The target is ribonuclease P protein component 4.

Target sequence: MRVKDRRRDYIKDIAVQRIGKLIKLAEEIYSRDQELANRYAELAYRISLRARVKIPKKYKYRICRKCKSFLVPGRNMSVRLKSRREPHLVIKCLVCGYTKRIPYKKGLKVSKSCNNSSGSS

Starting binder: QEESISSAKREEFRPLLNFFLEFFQDLQRYRKGGDSSDAKEDFKFYFELFADVFGENFPSSYLKEFFEEFKKFLQ

The predicted pose of the binder on its target:
Amino acid sequence: MRVKDRRRDYIKDIAVQRIGKLIKLAEEIYSRDQELANRYAELAYRISLRARVKIPKKYKYRICRKCKSFLVPGRNMSVRLKSRREPHLVIKCLVCGYTKRIPYKKGLKVSKSCNNSSGSS
Amino acid sequence: QEESISSAKREEFRPLLNFFLEFFQDLQRYRKGGDSSDAKEDFKFYFELFADVFGENFPSSYLKEFFEEFKKFLQ
Repeated sequence: MRVKDRRRDYIKDIAVQRIGKLIKLAEEIYSRDQELANRYAELAYRISLRARVKIPKKYKYRICRKCKSFLVPGRNMSVRLKSRREPHLVIKCLVCGYTKRIPYKKGLKVSKSCNNSSGSS
Repeated sequence: QEESISSAKREEFRPLLNFFLEFFQDLQRYRKGGDSSDAKEDFKFYFELFADVFGENFPSSYLKEFFEEFKKFLQ
């Protein structure tokens, strides 16, 4: 067992927890101060880079990849389900226009978990 | 460009201050065995990141307050 490997795992766990906290803070402040929400999102993004962790999947699309704005569905982000040949989600940042398409697979839960106040540890 | 800073404005940033205090406490615990050089490097990096992310959009008095709070962790 390597001590440095356990330390690195611990740091990544801390970073993931703190990224989640920042996204929750951004969600809580968004209606009062959108600029501060953007700063929280930017900080979460940069922490993920420093710690070399992925932003948790449930928050992955809450930060615009191009302009780094904090994205709130129905406010500055549109989410549309298209089902032409293969169902997919179209996520558009209304701040800068950046658009992302995500394949929608059966069994994949499409949920808005932005207002989840339970599950703090 | 800067507005008057009130107690309500400072309380709006209290969750951010608490976030950094908790984050740096976690980093200090991570620094195994009392070796403080890695913790100091991480602290410096995250403090500078914080100043870069928030300093563009915040009054300089807020940056000074954040700096004074983080000086306690440099000691």

All structures and outcomes here are computed rather than measured, with each change in binding reflecting how a structure prediction model rates that variant's interface.

## Phe23→Glu + Tyr46→Asp

The first variant trades two of the binder's aromatic residues for acids. Phe23, on helix 1, rests against target Ile14 and Arg18, while Tyr46, on helix 2, lies against target Ile47 and Arg50.

Predicted affinity falls sharply, and the model cannot place the binder with confidence. Acids might seem natural partners for arginines, but each ring also covers an isoleucine, and losing that nonpolar packing is the likely cost. The starting design remains the parent, the best design so far and the basis for the next variant.

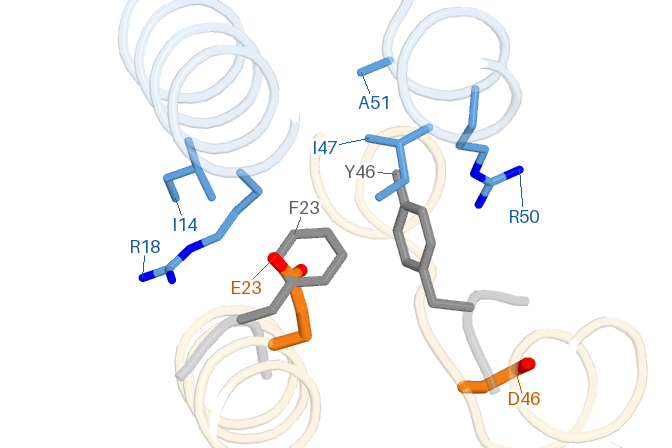
Phe23→Glu + Tyr46→Asp laid onto the parent's pose, with old side chains in gray, new ones in orange, and target Ile14, Arg18, Ile47, Arg50 and Ala51 in blue. The close-ups each come from a single predicted structure, whose polar contacts are dashed; the text follows the consensus of the predictions, so the two can differ.

## Phe23→Met + Leu49→Trp

Methionine replaces the ring beside target Ile14 and Arg18. On binder helix 2, tryptophan replaces Leu49, which touches target Leu43 and Arg46.

This variant comes out behind in the prediction. There is no reliable docked structure to inspect, so the cause could be the missing ring at position 23, crowding at position 49, or both.

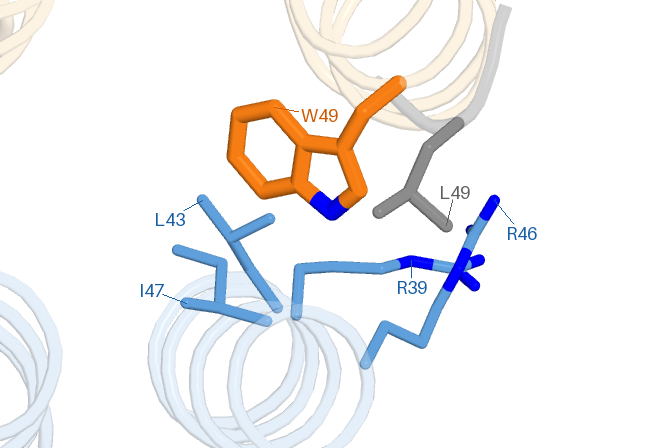
Leu49→Trp beside target Arg39, Leu43, Arg46 and Ile47.

## Pro15→Leu + Lys32→Arg

Both replacements sit on binder helix 1. Pro15 grazes target Leu25, and the binder's Lys32 has no consistent partner on the target.

The pair underperforms in silico and leaves the binding position uncertain. Leucine usually suits a helix better than proline, and arginine preserves lysine's charge, so neither simple chemistry nor the contacts explain the result.

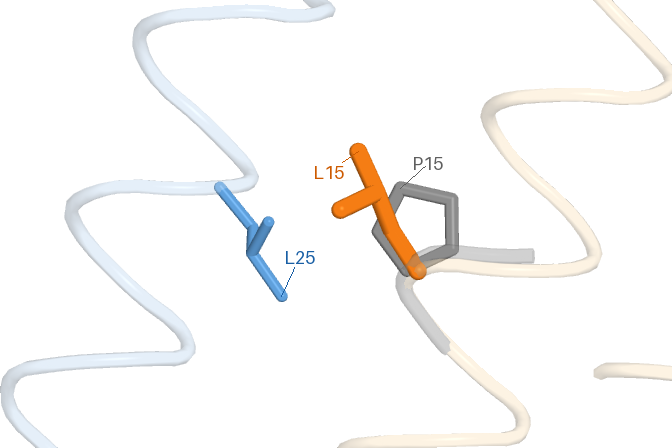
Pro15→Leu next to target Leu25.

## Phe13→Ile + Leu49→Tyr

Phe13, on binder helix 1, leans on target Leu36 and becomes a smaller, branched isoleucine. Leu49, against target Leu43 and Arg46, becomes tyrosine.

The change is predicted to destabilize the complex, and no dependable arrangement emerges. A large ring at position 49 may fit poorly, though both tyrosine and tryptophan arrive with another replacement that could be responsible.

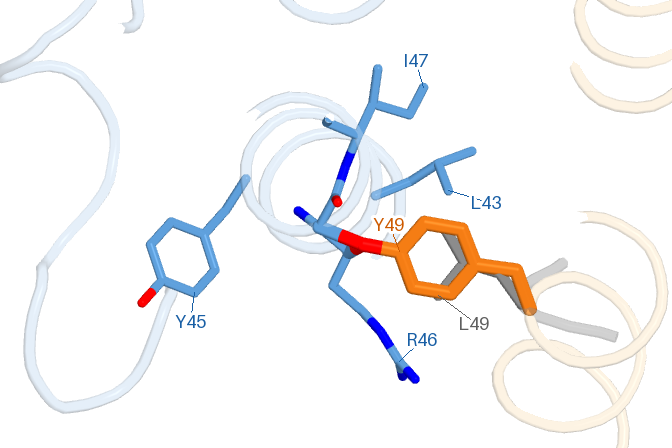
Leu49→Tyr among target Leu43, Tyr45, Arg46 and Ile47.

## Glu12→Asp + Ser36→Asp

On binder helix 1, Glu12 touches target Ile29 and forms a salt bridge with target Arg32, but also sits near the negative charge of target Asp33. The binder's Ser36 lies in a loop with no lasting target contact.

Predicted affinity rises, and this variant becomes the parent. Asp12 keeps both favorable contacts without the close approach to Asp33, so the shorter acid plausibly eases repulsion. Asp36 stays off the target, while binder Leu27 gains a backbone hydrogen bond with target Arg7. Neither replacement can take sole credit.

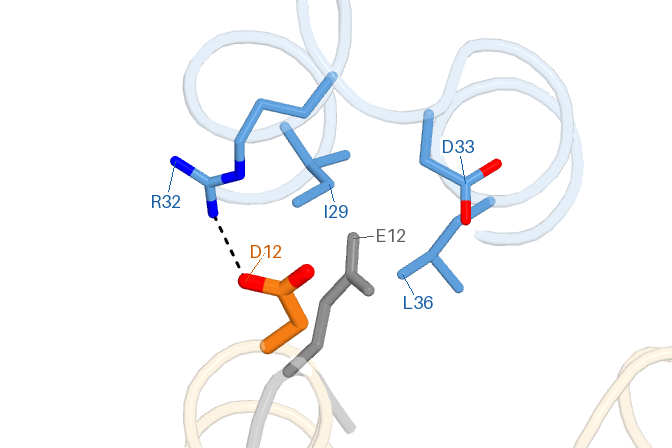
Glu12→Asp with target Ile29, Arg32, Asp33 and Leu36.

## Pro15→Lys

The helix 1 proline, which only brushes target Leu25, gives way to a long, positively charged lysine.

The variant comes out ahead in the prediction and is carried forward. Lys15 lies along Leu25 and forms a salt bridge with target Glu28. The binder also shifts: its Phe23 reaches target Ile47 and its Asn57 reaches target Leu36, while Asp12 leaves target Ile29 and backbone hydrogen bonds with target Arg7 and Tyr10 disappear. The gain may come from the lysine's own contacts or from this new seating.

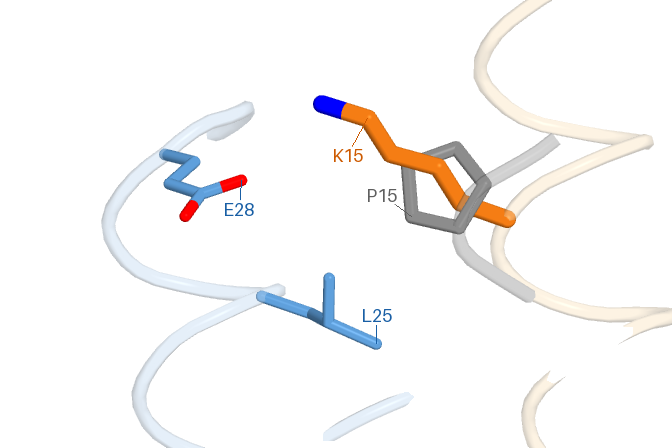
Pro15→Lys with target Leu25 and Glu28.

## Ala39→Ile + Phe45→Tyr

Two residues on binder helix 2 grow. Ala39 makes no regular contact with the target, and Phe45 rests on target Arg50.

Together they are predicted to stabilize the complex, and both join the parent. Ile39 reaches target Ile11, and Tyr45 stays on Arg50. Binder Phe20 and Tyr30 gain contacts with target Leu43 and Arg7, and binder Asp52 pairs with target Arg46, although the salt bridges from binder Lys9 and Lys15 are lost. Added nonpolar packing is a reasonable explanation, but the two replacements are not tested separately.

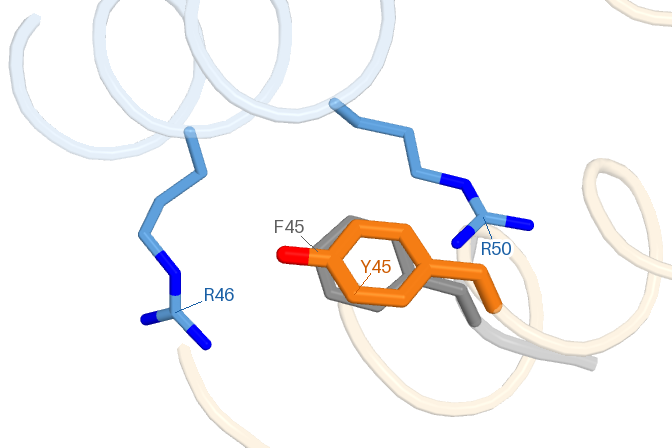
Phe45→Tyr near target Arg46 and Arg50.

## Phe19→Leu + Phe58→Val

Binder Phe19, on helix 1, nestles among target Arg18, Lys21, Leu22 and Ile47. Binder Phe58, in the loop after helix 2, touches target Leu36. Both become smaller aliphatic residues.

The variant lands far behind the parent in the prediction, with no trustworthy placement on the target. Being hydrophobic is apparently not enough: at least one of these sites seems to need the size or flat shape of phenylalanine.

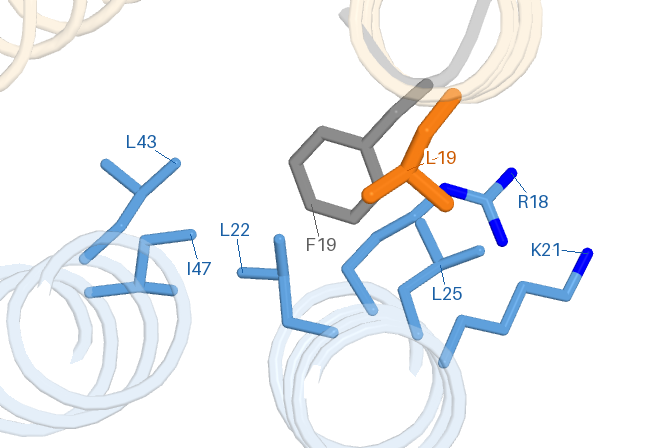
Phe19→Leu amid target Arg18, Lys21, Leu22, Leu25, Leu43 and Ile47.

## Ala8→Ser + Tyr46→Gly

Ala8, on binder helix 1, just reaches target Arg32 and gains a hydroxyl. Tyr46, against target Ile47 and Arg50, loses its side chain altogether.

Predicted affinity drops steeply. Ser8 makes a hydrogen bond to Arg32, but Gly46 holds nothing on the target. Binder Asp42 also loses its salt bridge with Arg50, and binder Ile39 leaves target Ile11. The missing ring is the likelier cause, and glycine may loosen helix 2 as well.

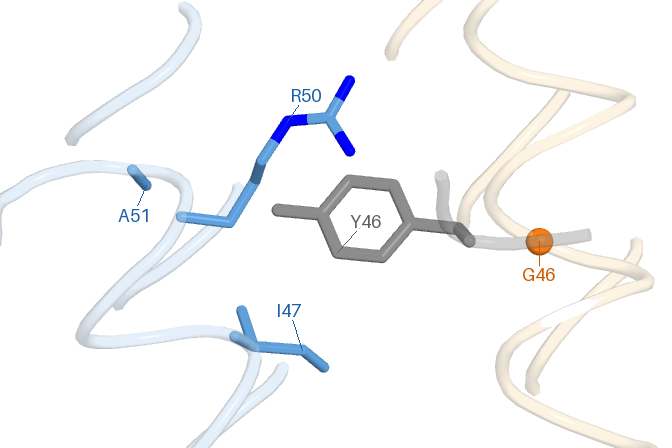
Tyr46→Gly opposite target Ile47, Arg50 and Ala51.

## Asp52→Glu

Asp52, on binder helix 2, forms a salt bridge with target Arg46. Glutamate carries the same charge one carbon farther out.

Predicted affinity is essentially unchanged, so the parent keeps aspartate. Glu52 makes the same bridge, suggesting that the flexible arginine accommodates either length.

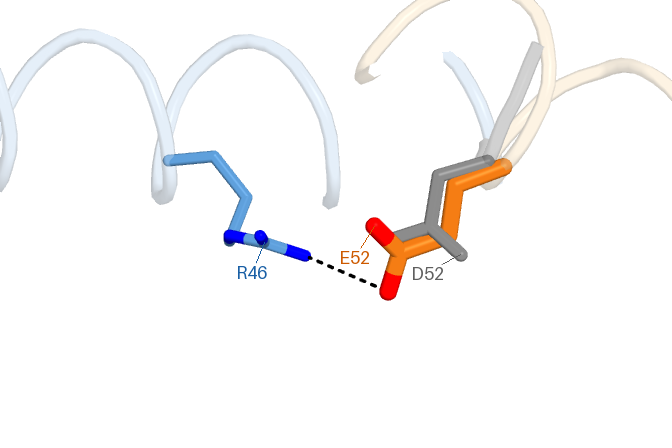
Asp52→Glu beside target Arg46.

## Phe58→Trp

The binder's loop phenylalanine, which sits against target Leu36, becomes the larger tryptophan.

In silico, the variant underperforms. Trp58 still touches Leu36 and binder Lys15 regains target Leu25, but binder Asn57 loses Leu36 and binder Phe23 loses target Ile47. The extra bulk seems to disturb the fit both nearby and farther along the interface.

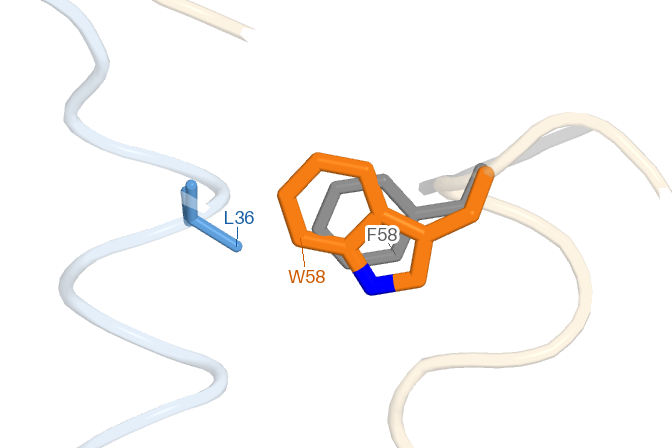
Phe58→Trp next to target Leu36.

## Phe67→Val

Valine replaces Phe67, a residue on binder helix 3 with no persistent target contact.

The prediction puts this variant about level with the parent, and it is not kept. Val67 also stays off the target. Elsewhere, salt bridges with target Glu28 and Asp33 appear while the one with target Arg46 goes, and some packing is exchanged. These shifts may roughly cancel.

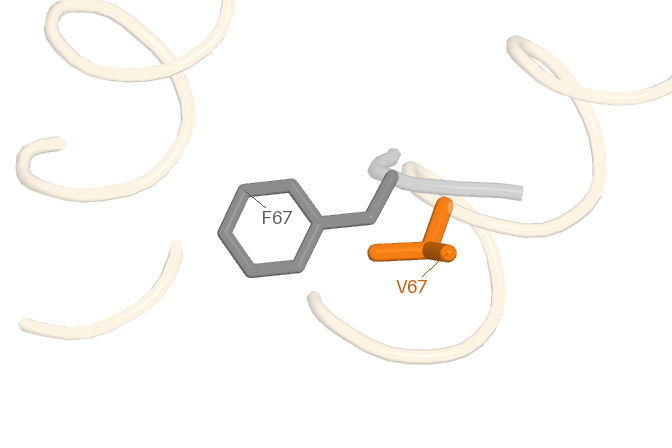
Phe67→Val, with no target residue close enough to be drawn.

## Phe54→Leu

Phe54, on binder helix 2, sits in a patch formed by target Leu36, Arg39, Tyr40 and Leu43. Leucine is similarly nonpolar but smaller.

The replacement is predicted to destabilize the complex. Leu54 maintains none of those contacts, and its binder neighbors Asp52 and Asn57 let go of target Arg46 and Arg39. The patch probably needs the reach and breadth of the ring.

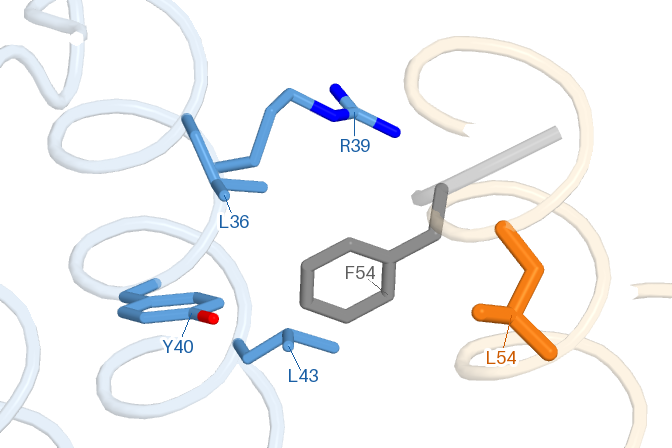
Phe54→Leu facing target Leu36, Arg39, Tyr40 and Leu43.

## Phe23→Leu

In the current parent, Phe23 on helix 1 spans target Ile14, Arg18 and Ile47. Here it alone changes, to leucine.

Predicted affinity falls. Leu23 retains Arg18 but reaches neither isoleucine, and a new salt bridge between binder Glu22 and target Lys21 does not make up the difference. The ring's value appears to lie in covering both isoleucines at once.

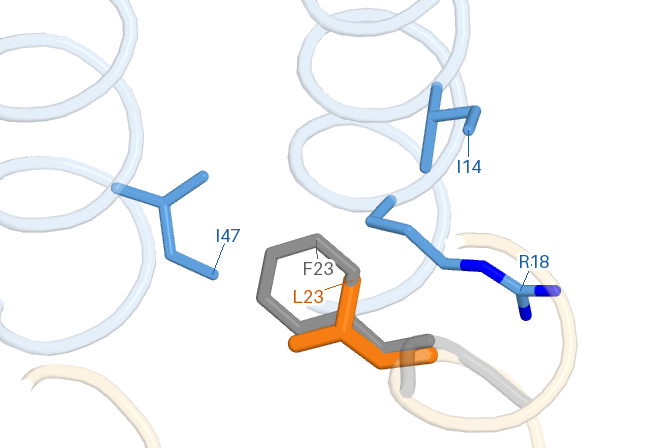
Phe23→Leu with target Ile14, Arg18 and Ile47.

## Ala8→Glu + Phe58→Trp

An acid replaces binder Ala8, at the fringe of target Arg32, and tryptophan again replaces the loop phenylalanine on target Leu36.

This combination underperforms by a wide margin in silico. Glu8 only skims Arg32 and forms no salt bridge. Trp58 now comes away from the target, and binder Asn57 loses both target Leu36 and Arg39. Since tryptophan alone costs less, Glu8 seems to add to the damage in this pairing, though its own contact does not show how.

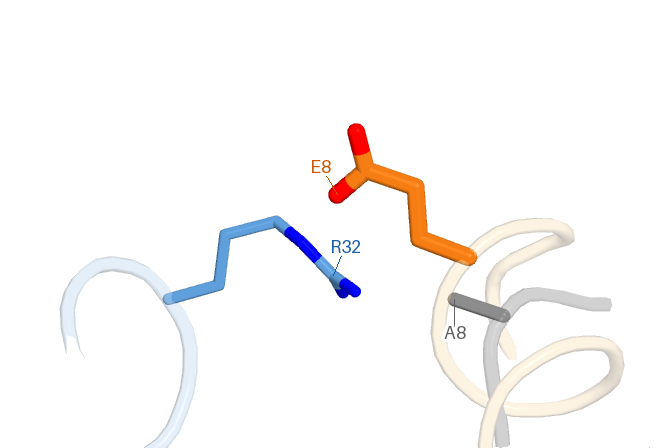
Ala8→Glu near target Arg32.

## Leu49→Glu

Binder Leu49, on helix 2, touches both nonpolar Leu43 and charged Arg46 on the target. Glutamate puts a negative charge in that spot.

The variant comes out far behind in the prediction. Glu49 does form a salt bridge with Arg46, but it gives up Leu43, as does binder Phe20. Binder Asp12 and Tyr30 also lose packing against target Leu36 and Arg7. A charge pair seems a poor substitute for hydrophobic cover in the middle of this interface.

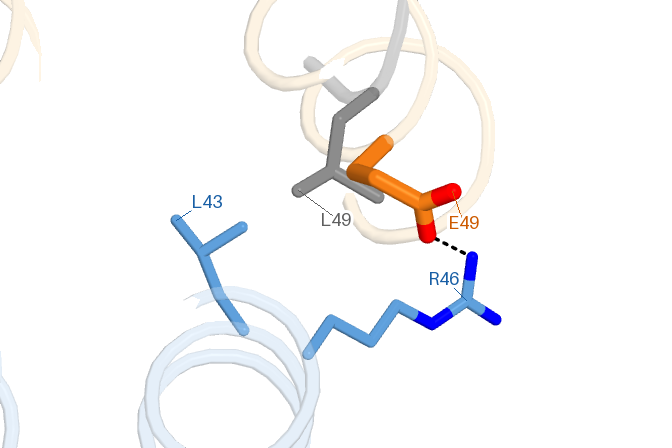
Leu49→Glu beside target Leu43 and Arg46.

## Asp52→Glu + Asn57→Met

On binder helix 2, the acid paired with target Arg46 lengthens again, and methionine replaces Asn57, which touches target Leu36 and Arg39.

Predicted affinity holds about steady, and the parent stays. Glu52 keeps the bridge, Met57 adds target Glu35 to the existing contacts, and backbone hydrogen bonds form with target Arg18 and Arg39. The additions bring no clear benefit, perhaps because contacts at the rim, like Met57's, bury little surface.

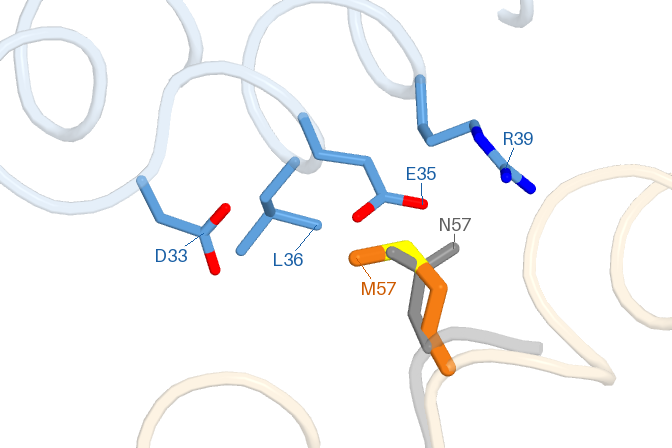
Asn57→Met with target Asp33, Glu35, Leu36 and Arg39.

## Ala8→Glu + Phe23→Met

On binder helix 1, glutamate replaces the alanine that grazes target Arg32, and methionine replaces the ring spanning target Ile14, Arg18 and Ile47.

The pair is predicted to destabilize the complex and is set aside. Glu8 lies against Arg32 without a salt bridge, while Met23 keeps Arg18 and Ile47 but misses Ile14. That loss agrees with the leucine result at position 23, although Glu8 and a reshuffling of contacts elsewhere may contribute.

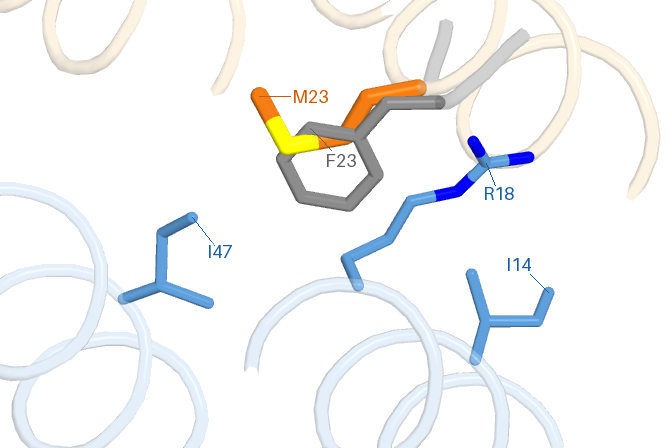
Phe23→Met among target Ile14, Arg18 and Ile47.

## What this target wants

The best design overall is the parent established by Ala39→Ile + Phe45→Tyr, which also carries Glu12→Asp + Ser36→Asp and Pro15→Lys. It comes out far ahead of the starting binder in the prediction, with a confidently modelled interface.

Final binder: QEESISSAKREDFRKLLNFFLEFFQDLQRYRKGGDDSDIKEDFKYYFELFADVFGENFPSSYLKEFFEEFKKFLQ

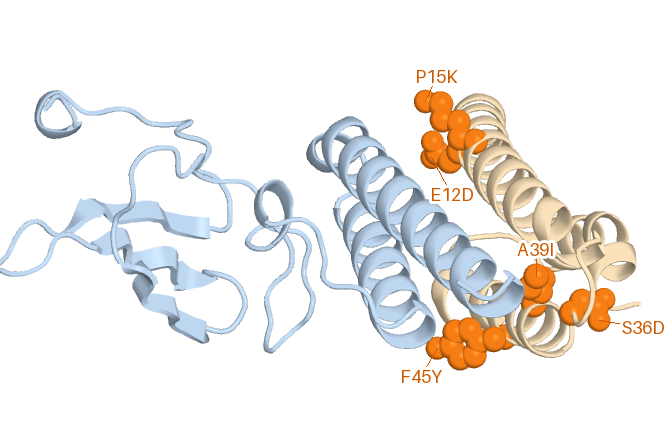
The whole final complex, with the target in pale blue, the binder in pale orange and the side chains that differ from the start as orange spheres.

The predictions favor a binder that lays aromatic and nonpolar side chains from two helices against the target's helical face. The clearest cases are Phe23, across target Ile14 and Ile47; Phe54, among target Leu36, Tyr40 and Leu43; and Leu49, on target Leu43. Phe58 suits target Leu36 better than tryptophan does. Rings at binder positions 19 and 46 also look important, though that evidence comes from paired replacements.

Around this core, the favored design meets target arginines with acids: binder Asp12 with Arg32, Glu22 and Asp26 with Arg18, Asp42 with Arg50, and Asp52 with Arg46. Lysine is preferred to proline at position 15, even though its salt bridge does not persist. A short acid at position 12 and an isoleucine at position 39 each belong to a favorable pair. Binder positions 52, 57 and 67 tolerate the replacements tried.

The predictions argue against shrinking the interface rings, enlarging position 58 and, less certainly, putting a bulky aromatic at position 49. They also disfavor placing an acid in the core just because an arginine is near. On this target, modelled binding is best when salt bridges surround the nonpolar packing and leave it intact.